User: The target is a GntR family bacterial regulatory protein from Streptococcus urinalis.

Target sequence: MEERNAITQYEQLALLIAKKIAKGQFKEHEKLNPIPKIGDEYSVSRETARKGLKLLESHGVLDFKHGSGVTVASSANAERFINLYQNIVAFTEIQHKISDSIEEQKSYLGELSSLYSHLIDETNE

Starting antibody Fv, numbered sequentially along each chain: VH: EVQLVESGGGLVQPGGSLRLSCAASGFSISDYAIHWVRQAPGKGLEWVARIDLEEDDTNYADSVKGRFTISADTSKNTAYLQMNSLRAEDTAVYYCARVLGPDTDRALAYWGQGTLVTVSS VL: DIQMTQSPSSLSASVGDRVTITCRASQDILRSLAWYQQKPGKAPKLLIYSASRRASGVPSRFSGSGSGTDFTLTISSLQPEDFATYYCQQNVGDPQTFGQGTKVEIK

Expert: All structures and binding outcomes here are computer predictions, not measurements.

User: Heavy-chain Glu55 hydrogen-bonds to target Ser45 near the like-charged Glu47, and heavy-chain Leu100 grazes target Glu2 and Glu3. What does p.Glu55Leu + p.Leu100Tyr do to the strength of the complex?

Expert: It greatly weakens the predicted complex. The mutant has no reliable placement on the target, and either swap could be responsible. The starting design remains the reference.

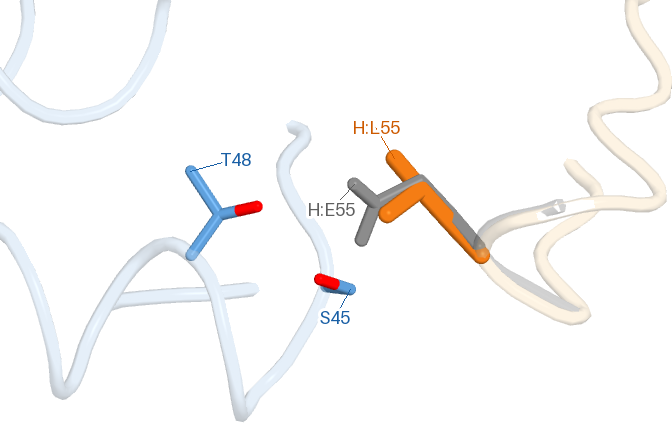
Heavy-chain p.Glu55Leu laid onto the earlier pose near target Ser45 and Thr48, with the old side chain gray, the new one orange and target residues blue. Dashes in these pictures mark polar contacts in a single prediction; a bond that most other predictions lack is treated as absent in the text.

User: Light-chain Ser32 hydrogen-bonds to target Gln12. Real talk, is p.Ser32Tyr bad news for binding?

Expert: Yes, predicted binding suffers badly. No convincing arrangement emerges, perhaps because a bulky ring cannot fit where serine's small hydroxyl meets the glutamine.

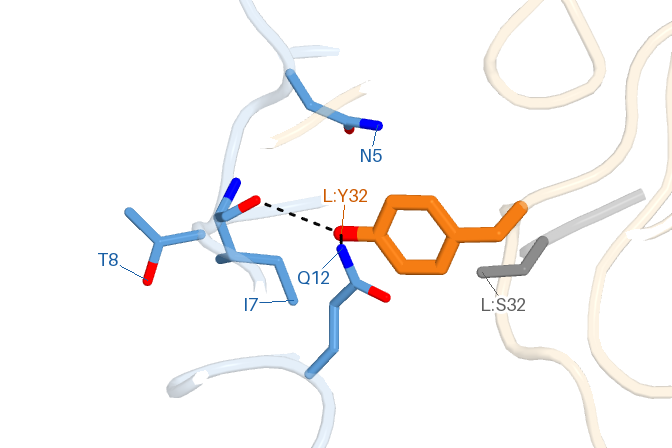
Light-chain p.Ser32Tyr with target Asn5, Ile7, Thr8 and Gln12.

User: Take heavy-chain Glu55 alone, with its hydrogen bond to target Ser45. Does p.Glu55Tyr improve binding, or is it a liability?

Expert: It's a predicted liability, and the docking becomes uncertain. Removing the charge near target Glu47 brings no net benefit, so this spot may prefer an acidic side chain to a large, uncharged one.

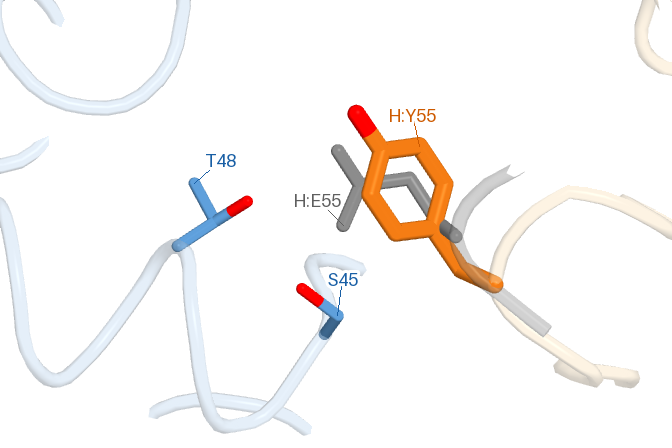
Heavy-chain p.Glu55Tyr with target Ser45 and Thr48.

User: Light-chain Ser52 hydrogen-bonds to target Glu93, while light-chain Gly93 brushes target Tyr42 and Ser43. Describe how p.Ser52Asn + p.Gly93Asn binds compared with the reference.

Expert: It is predicted to bind more weakly. With no dependable model of the complex, the contacts cannot say which asparagine is at fault.

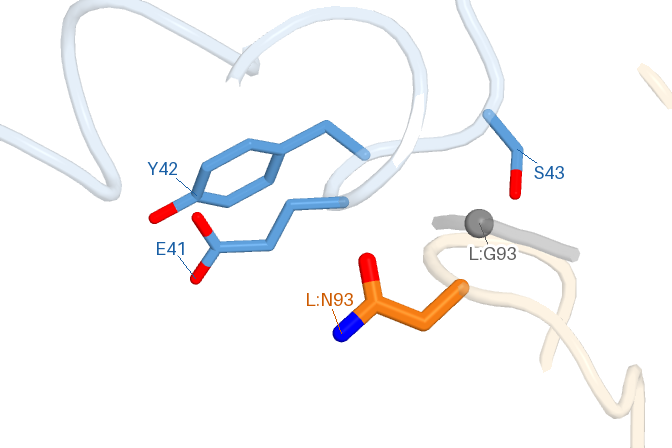
Light-chain p.Gly93Asn with target Glu41, Tyr42 and Ser43.

User: Light-chain Ser32 bonds to target Gln12, and light-chain Asp94 rests against target Ser43, making a backbone hydrogen bond. Does p.Ser32Thr + p.Asp94Tyr enhance binding?

Expert: No, it reduces predicted binding and leaves the orientation unresolved. Threonine keeps a hydroxyl, but its extra methyl, the tyrosine's bulk or both may fit poorly.

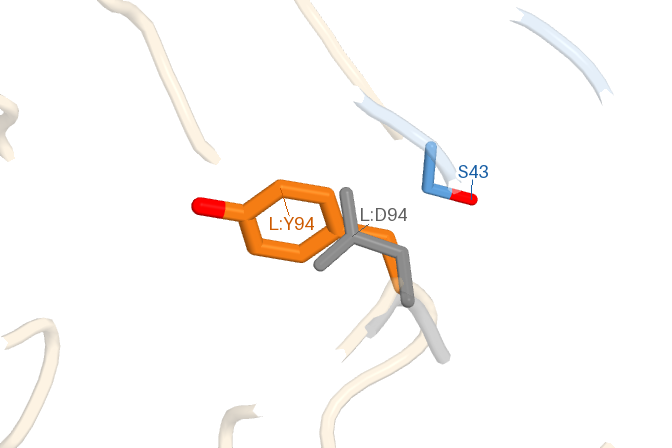
Light-chain p.Asp94Tyr with target Ser43.

User: Light-chain Gly93 only skims target Tyr42 and Ser43. Assume p.Gly93Met were introduced. Is binding predicted to drop?

Expert: No, it's predicted to rise. The methionine packs against target Tyr42, probably filling space that glycine leaves empty, and its flexible, nonpolar chain suits an aromatic ring. Heavy-chain Glu55 also gains packing on target Ser45, and light-chain Asp94 adds a hydrogen bond to target Ser43. This mutant becomes the reference.

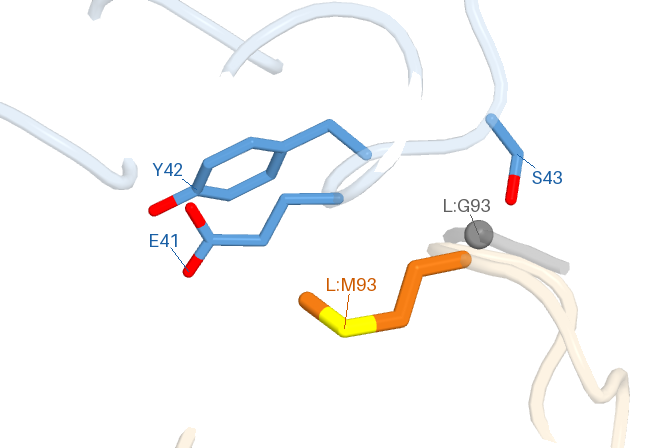
Light-chain p.Gly93Met with target Glu41, Tyr42 and Ser43.

User: Heavy-chain Arg106 hydrogen-bonds to the backbone of target Ser43. What does p.Arg106Asn do to the complex?

Expert: It sharply weakens predicted binding, leaving no trustworthy pose. Asparagine can donate hydrogen bonds too, but it is uncharged and probably too short to reach that backbone.

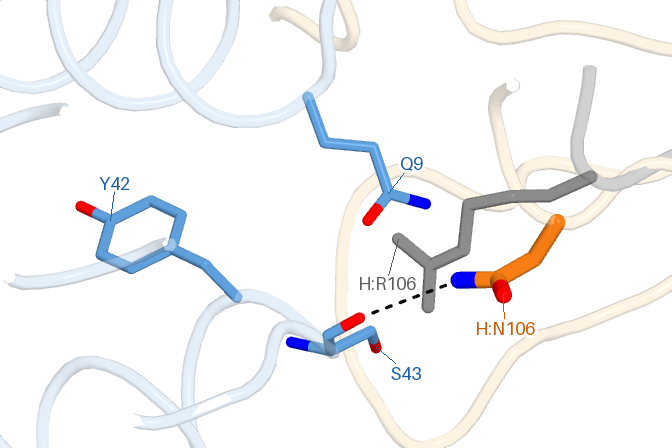
Heavy-chain p.Arg106Asn with target Gln9, Tyr42 and Ser43.

User: Light-chain Arg31 forms a salt bridge with target Glu93. Light-chain Arg53 forms one with target Glu3 and bonds to target His96, packing against both. Light-chain Asp94 holds target Ser43. Is light-chain p.Arg31Tyr + p.Arg53Pro + p.Asp94Glu bad news?

Expert: Yes, predicted binding suffers heavily, and the mutant finds no settled position. Stripping positive charges that face target glutamates is a plausible cause, though no swap is isolated.

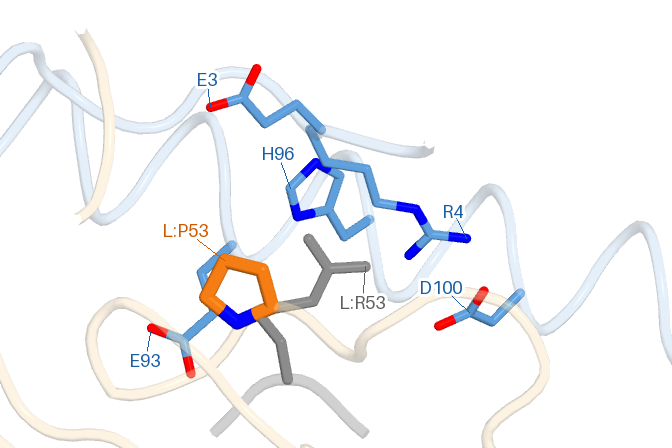
Light-chain p.Arg53Pro with target Glu3, Arg4, Glu93, His96 and Asp100.

User: Light-chain Gln96 makes no lasting contact with the target. Is p.Gln96Trp an improvement or a liability?

Expert: It improves predicted binding. The tryptophan lies against target Ser43 and hydrogen-bonds to it, suggesting that the indole, with its broad face and NH donor, spans a gap glutamine leaves open. Light-chain Met93 now also touches target Glu41, and light-chain Tyr49 and Ser56 pick up target Glu2. Trp96 joins Met93 in the reference.

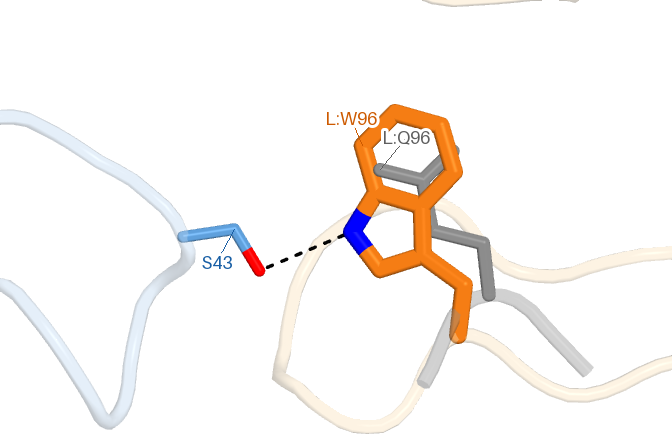
Light-chain p.Gln96Trp with target Ser43.

User: Heavy-chain Asn59 grazes target Asp40, light-chain Ser52 bonds to target Glu93, and light-chain Arg54 brushes target Glu2. How does heavy-chain p.Asn59Ser + light-chain p.Ser52Glu + p.Arg54Asp compare with the reference?

Expert: It is expected to bind far more weakly. None of the new residues holds a steady contact, and light-chain Tyr49 and Ser56 let go of target Glu2. Adding acids opposite target glutamates probably causes repulsion, although each swap's share is unknown.

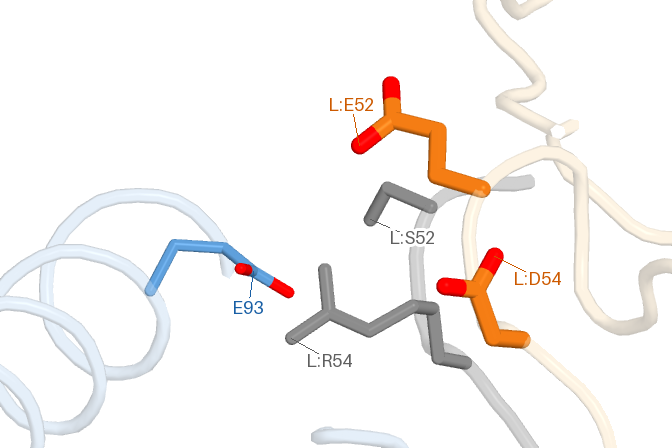
Light-chain p.Ser52Glu + p.Arg54Asp with target Glu93.

User: Heavy-chain Thr104 makes a backbone hydrogen bond to target Asn5, which light-chain Ser50 also bonds to. Light-chain Leu30 sits against target Gln12, Leu15, Leu16 and Lys19. Does heavy-chain p.Thr104Ile + light-chain p.Leu30Ile + p.Ser50Asp enhance binding?

Expert: No, modelled binding falls, and the antibody shifts. Heavy-chain Ile104 meets target Glu3 and Arg4, light-chain Asp50 bonds to target Asn5 and Ala6, and light-chain Ile30 no longer reaches target Lys19. Meanwhile heavy-chain Arg50 and Glu55 release target Ser43 and Ser45. Gains near the target's N-terminus apparently don't repay those losses.

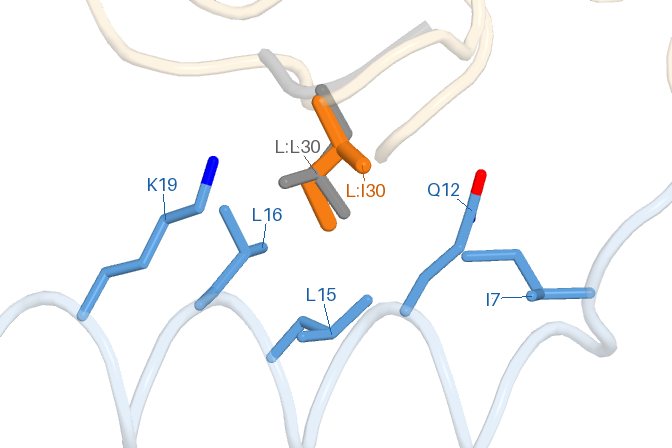
Light-chain p.Leu30Ile with target Ile7, Gln12, Leu15, Leu16 and Lys19.

User: In the current reference, heavy-chain Arg106 packs against and hydrogen-bonds to both target Gln9 and Ser43. Assume p.Arg106Asn were introduced here. Is binding predicted to drop?

Expert: Yes, it's predicted to drop steeply, again without a credible docking. Light-chain Trp96 doesn't compensate, which suggests that arginine's reach is needed to tie these separate parts of the target together.

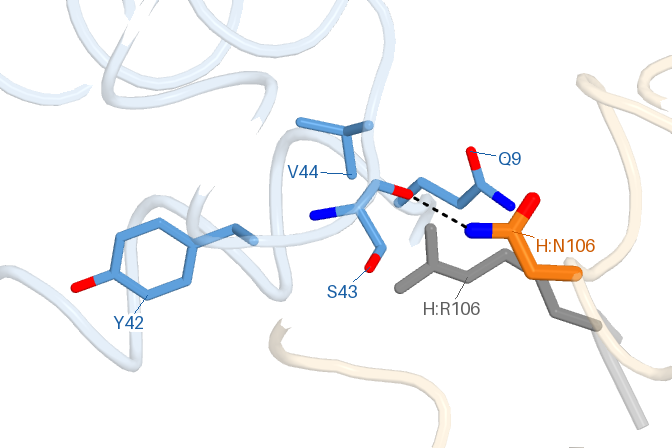
Heavy-chain p.Arg106Asn with target Gln9, Tyr42, Ser43 and Val44.

User: Light-chain Met93 lies against target Glu41 and Tyr42. What does p.Met93Pro do to the strength of the complex?

Expert: It weakens it in the prediction. The antibody repositions, and the proline touches target Gln12, Leu13, Tyr42 and Val44. New hydrogen bonds form to the target's Tyr42 and Ser43 backbone, but heavy-chain Thr104 loses target Asn5, and light-chain Tyr49 and Ser56 lose target Glu2. The rigid ring may gain local contacts at the expense of the wider fit.

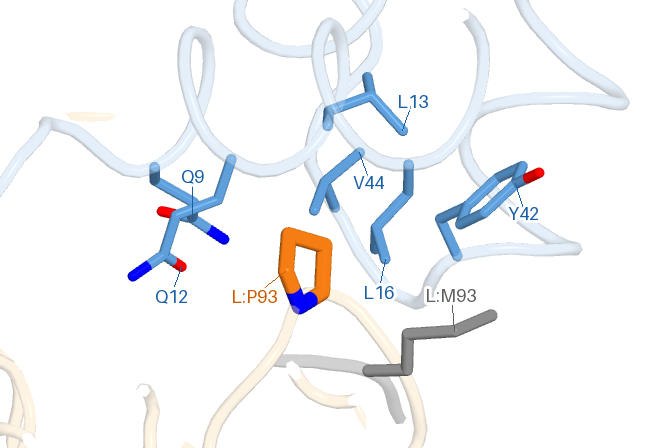
Light-chain p.Met93Pro, with the old binder laid onto the new pose, near target Gln12, Leu13, Tyr42 and Val44.

User: Heavy-chain Arg50 leans on target Ser43, heavy-chain Asp103 skims target Arg4 and Asn5, and light-chain Ser56 makes a backbone hydrogen bond to target Glu2. Real talk, is heavy-chain p.Arg50Lys + p.Asp103Phe + light-chain p.Ser56Asp bad news?

Expert: Yes, computed binding suffers severely, and no clear binding mode remains. An aspartate beside target Glu2 could be repelled, but the other swaps may matter as much.

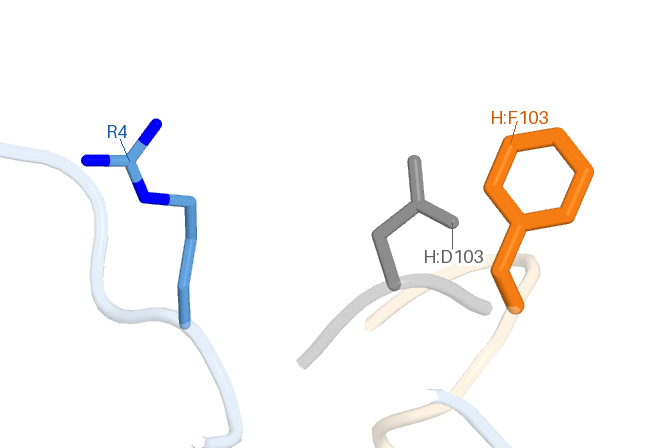
Heavy-chain p.Asp103Phe with target Arg4.

User: Light-chain Asp94 now bonds backbone to backbone with target Glu41, besides packing against and hydrogen-bonding to target Ser43. Does p.Asp94Tyr alone help, or is it a liability?

Expert: It's a predicted liability. Tyrosine keeps the packing and backbone bond at target Ser43, but loses the other hydrogen bonds. Light-chain Arg54 gains a salt bridge to target Asp100, while heavy-chain Arg50 and light-chain Arg31 and Tyr49 lose packing. A compact polar residue seems to suit this position better.

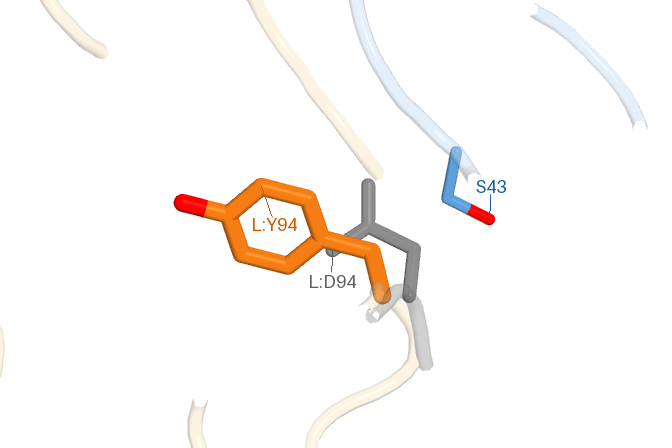
Light-chain p.Asp94Tyr, with the old binder laid onto the new pose, near target Ser43.

User: Heavy-chain Gly101 has no steady contact, light-chain Val92 grazes target Leu16, Glu41, Tyr42 and Ser43, and light-chain Asp94 bonds to target Glu41 and Ser43. Describe how heavy-chain p.Gly101Asp + light-chain p.Val92Ile + p.Asp94Asn binds.

Expert: It is predicted to bind far more tightly than the reference, and replaces it. Light-chain Ile92 packs against target Leu16, a good hydrophobic match. Light-chain Asn94 still bonds to target Glu41 and Ser43 and adds the backbone of target Asp40, plausibly because an amide donates hydrogen bonds and brings no negative charge to this acidic stretch. Heavy-chain Asp101 has no regular partner. Heavy-chain Arg50, Glu55 and Asp103 gain bonds to the backbone of target Ser43, Ser45 and Gln9 respectively, while some contacts with target Glu2 and Asn5 go. No single swap can take the credit.

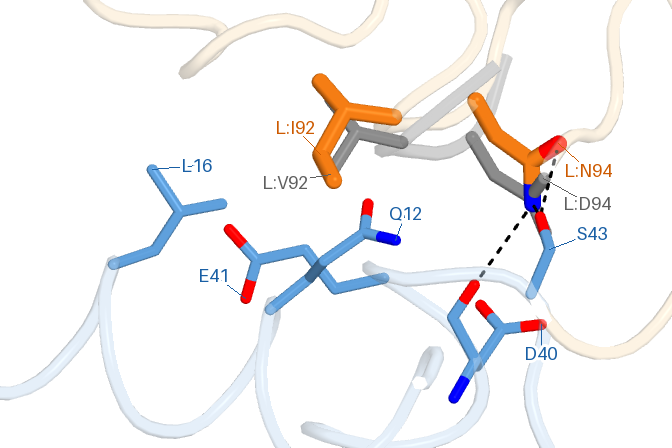
Light-chain p.Asp94Asn + p.Val92Ile with target Gln12, Leu16, Asp40, Glu41 and Ser43.

User: Heavy-chain Glu55 packs against and hydrogen-bonds to target Ser45, and heavy-chain Asp57 sits near the like-charged target Asp40. Does p.Glu55Asp + p.Asp57Ser enhance binding?

Expert: Yes, it enhances predicted binding, and both swaps are kept. Heavy-chain Asp55 still touches target Ser45 but drops the hydrogen bonds, so these seem dispensable. Heavy-chain Ser57 makes no lasting contact. Relief of repulsion from target Asp40 may explain the gain, though the swaps aren't separated.

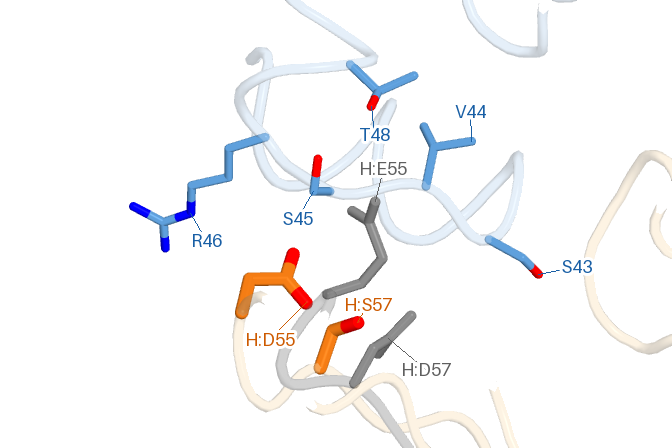
Heavy-chain p.Glu55Asp + p.Asp57Ser with target Ser43, Val44, Ser45, Arg46 and Thr48.

User: Which design is best overall?

Expert: That mutant, which is predicted to bind far better than the start and has a confidently modelled interface. It carries heavy-chain p.Glu55Asp + p.Asp57Ser + p.Gly101Asp and light-chain p.Val92Ile + p.Gly93Met + p.Asp94Asn + p.Gln96Trp.

Final sequence: VH: EVQLVESGGGLVQPGGSLRLSCAASGFSISDYAIHWVRQAPGKGLEWVARIDLEDDSTNYADSVKGRFTISADTSKNTAYLQMNSLRAEDTAVYYCARVLDPDTDRALAYWGQGTLVTVSS VL: DIQMTQSPSSLSASVGDRVTITCRASQDILRSLAWYQQKPGKAPKLLIYSASRRASGVPSRFSGSGSGTDFTLTISSLQPEDFATYYCQQNIMNPWTFGQGTKVEIK

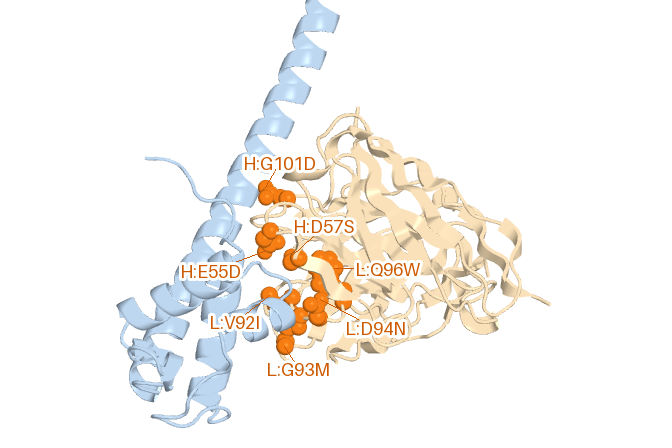
The whole final complex, with the target pale blue, the binder pale orange and side chains that differ from the start as orange spheres.

User: So what does this target want from a binder?

Expert: Around target Asp40 to Ser45, the predictions favor hydrogen-bond donors: heavy-chain Arg106, which also reaches target Gln9, heavy-chain Arg50, light-chain Trp96 and a compact light-chain Asn94. On target Leu15, Leu16 and Tyr42, they favor nonpolar packing from light-chain Leu30, Ile92 and Met93, with a small light-chain Ser32 at target Gln12. The preferred design also pairs light-chain Arg31, Arg53 and Ser52 with target Glu93, and light-chain Asp28 with target Lys19. Of the gains, only light-chain Met93 and Trp96 are supported by single swaps.

The predictions disfavor asparagine at heavy-chain 106, proline at light-chain 93, and tyrosine at heavy-chain 55 or light-chain 32 and 94. Less certainly, since the evidence comes from combined swaps, they disfavor removing arginines or adding acids opposite the target's acidic residues.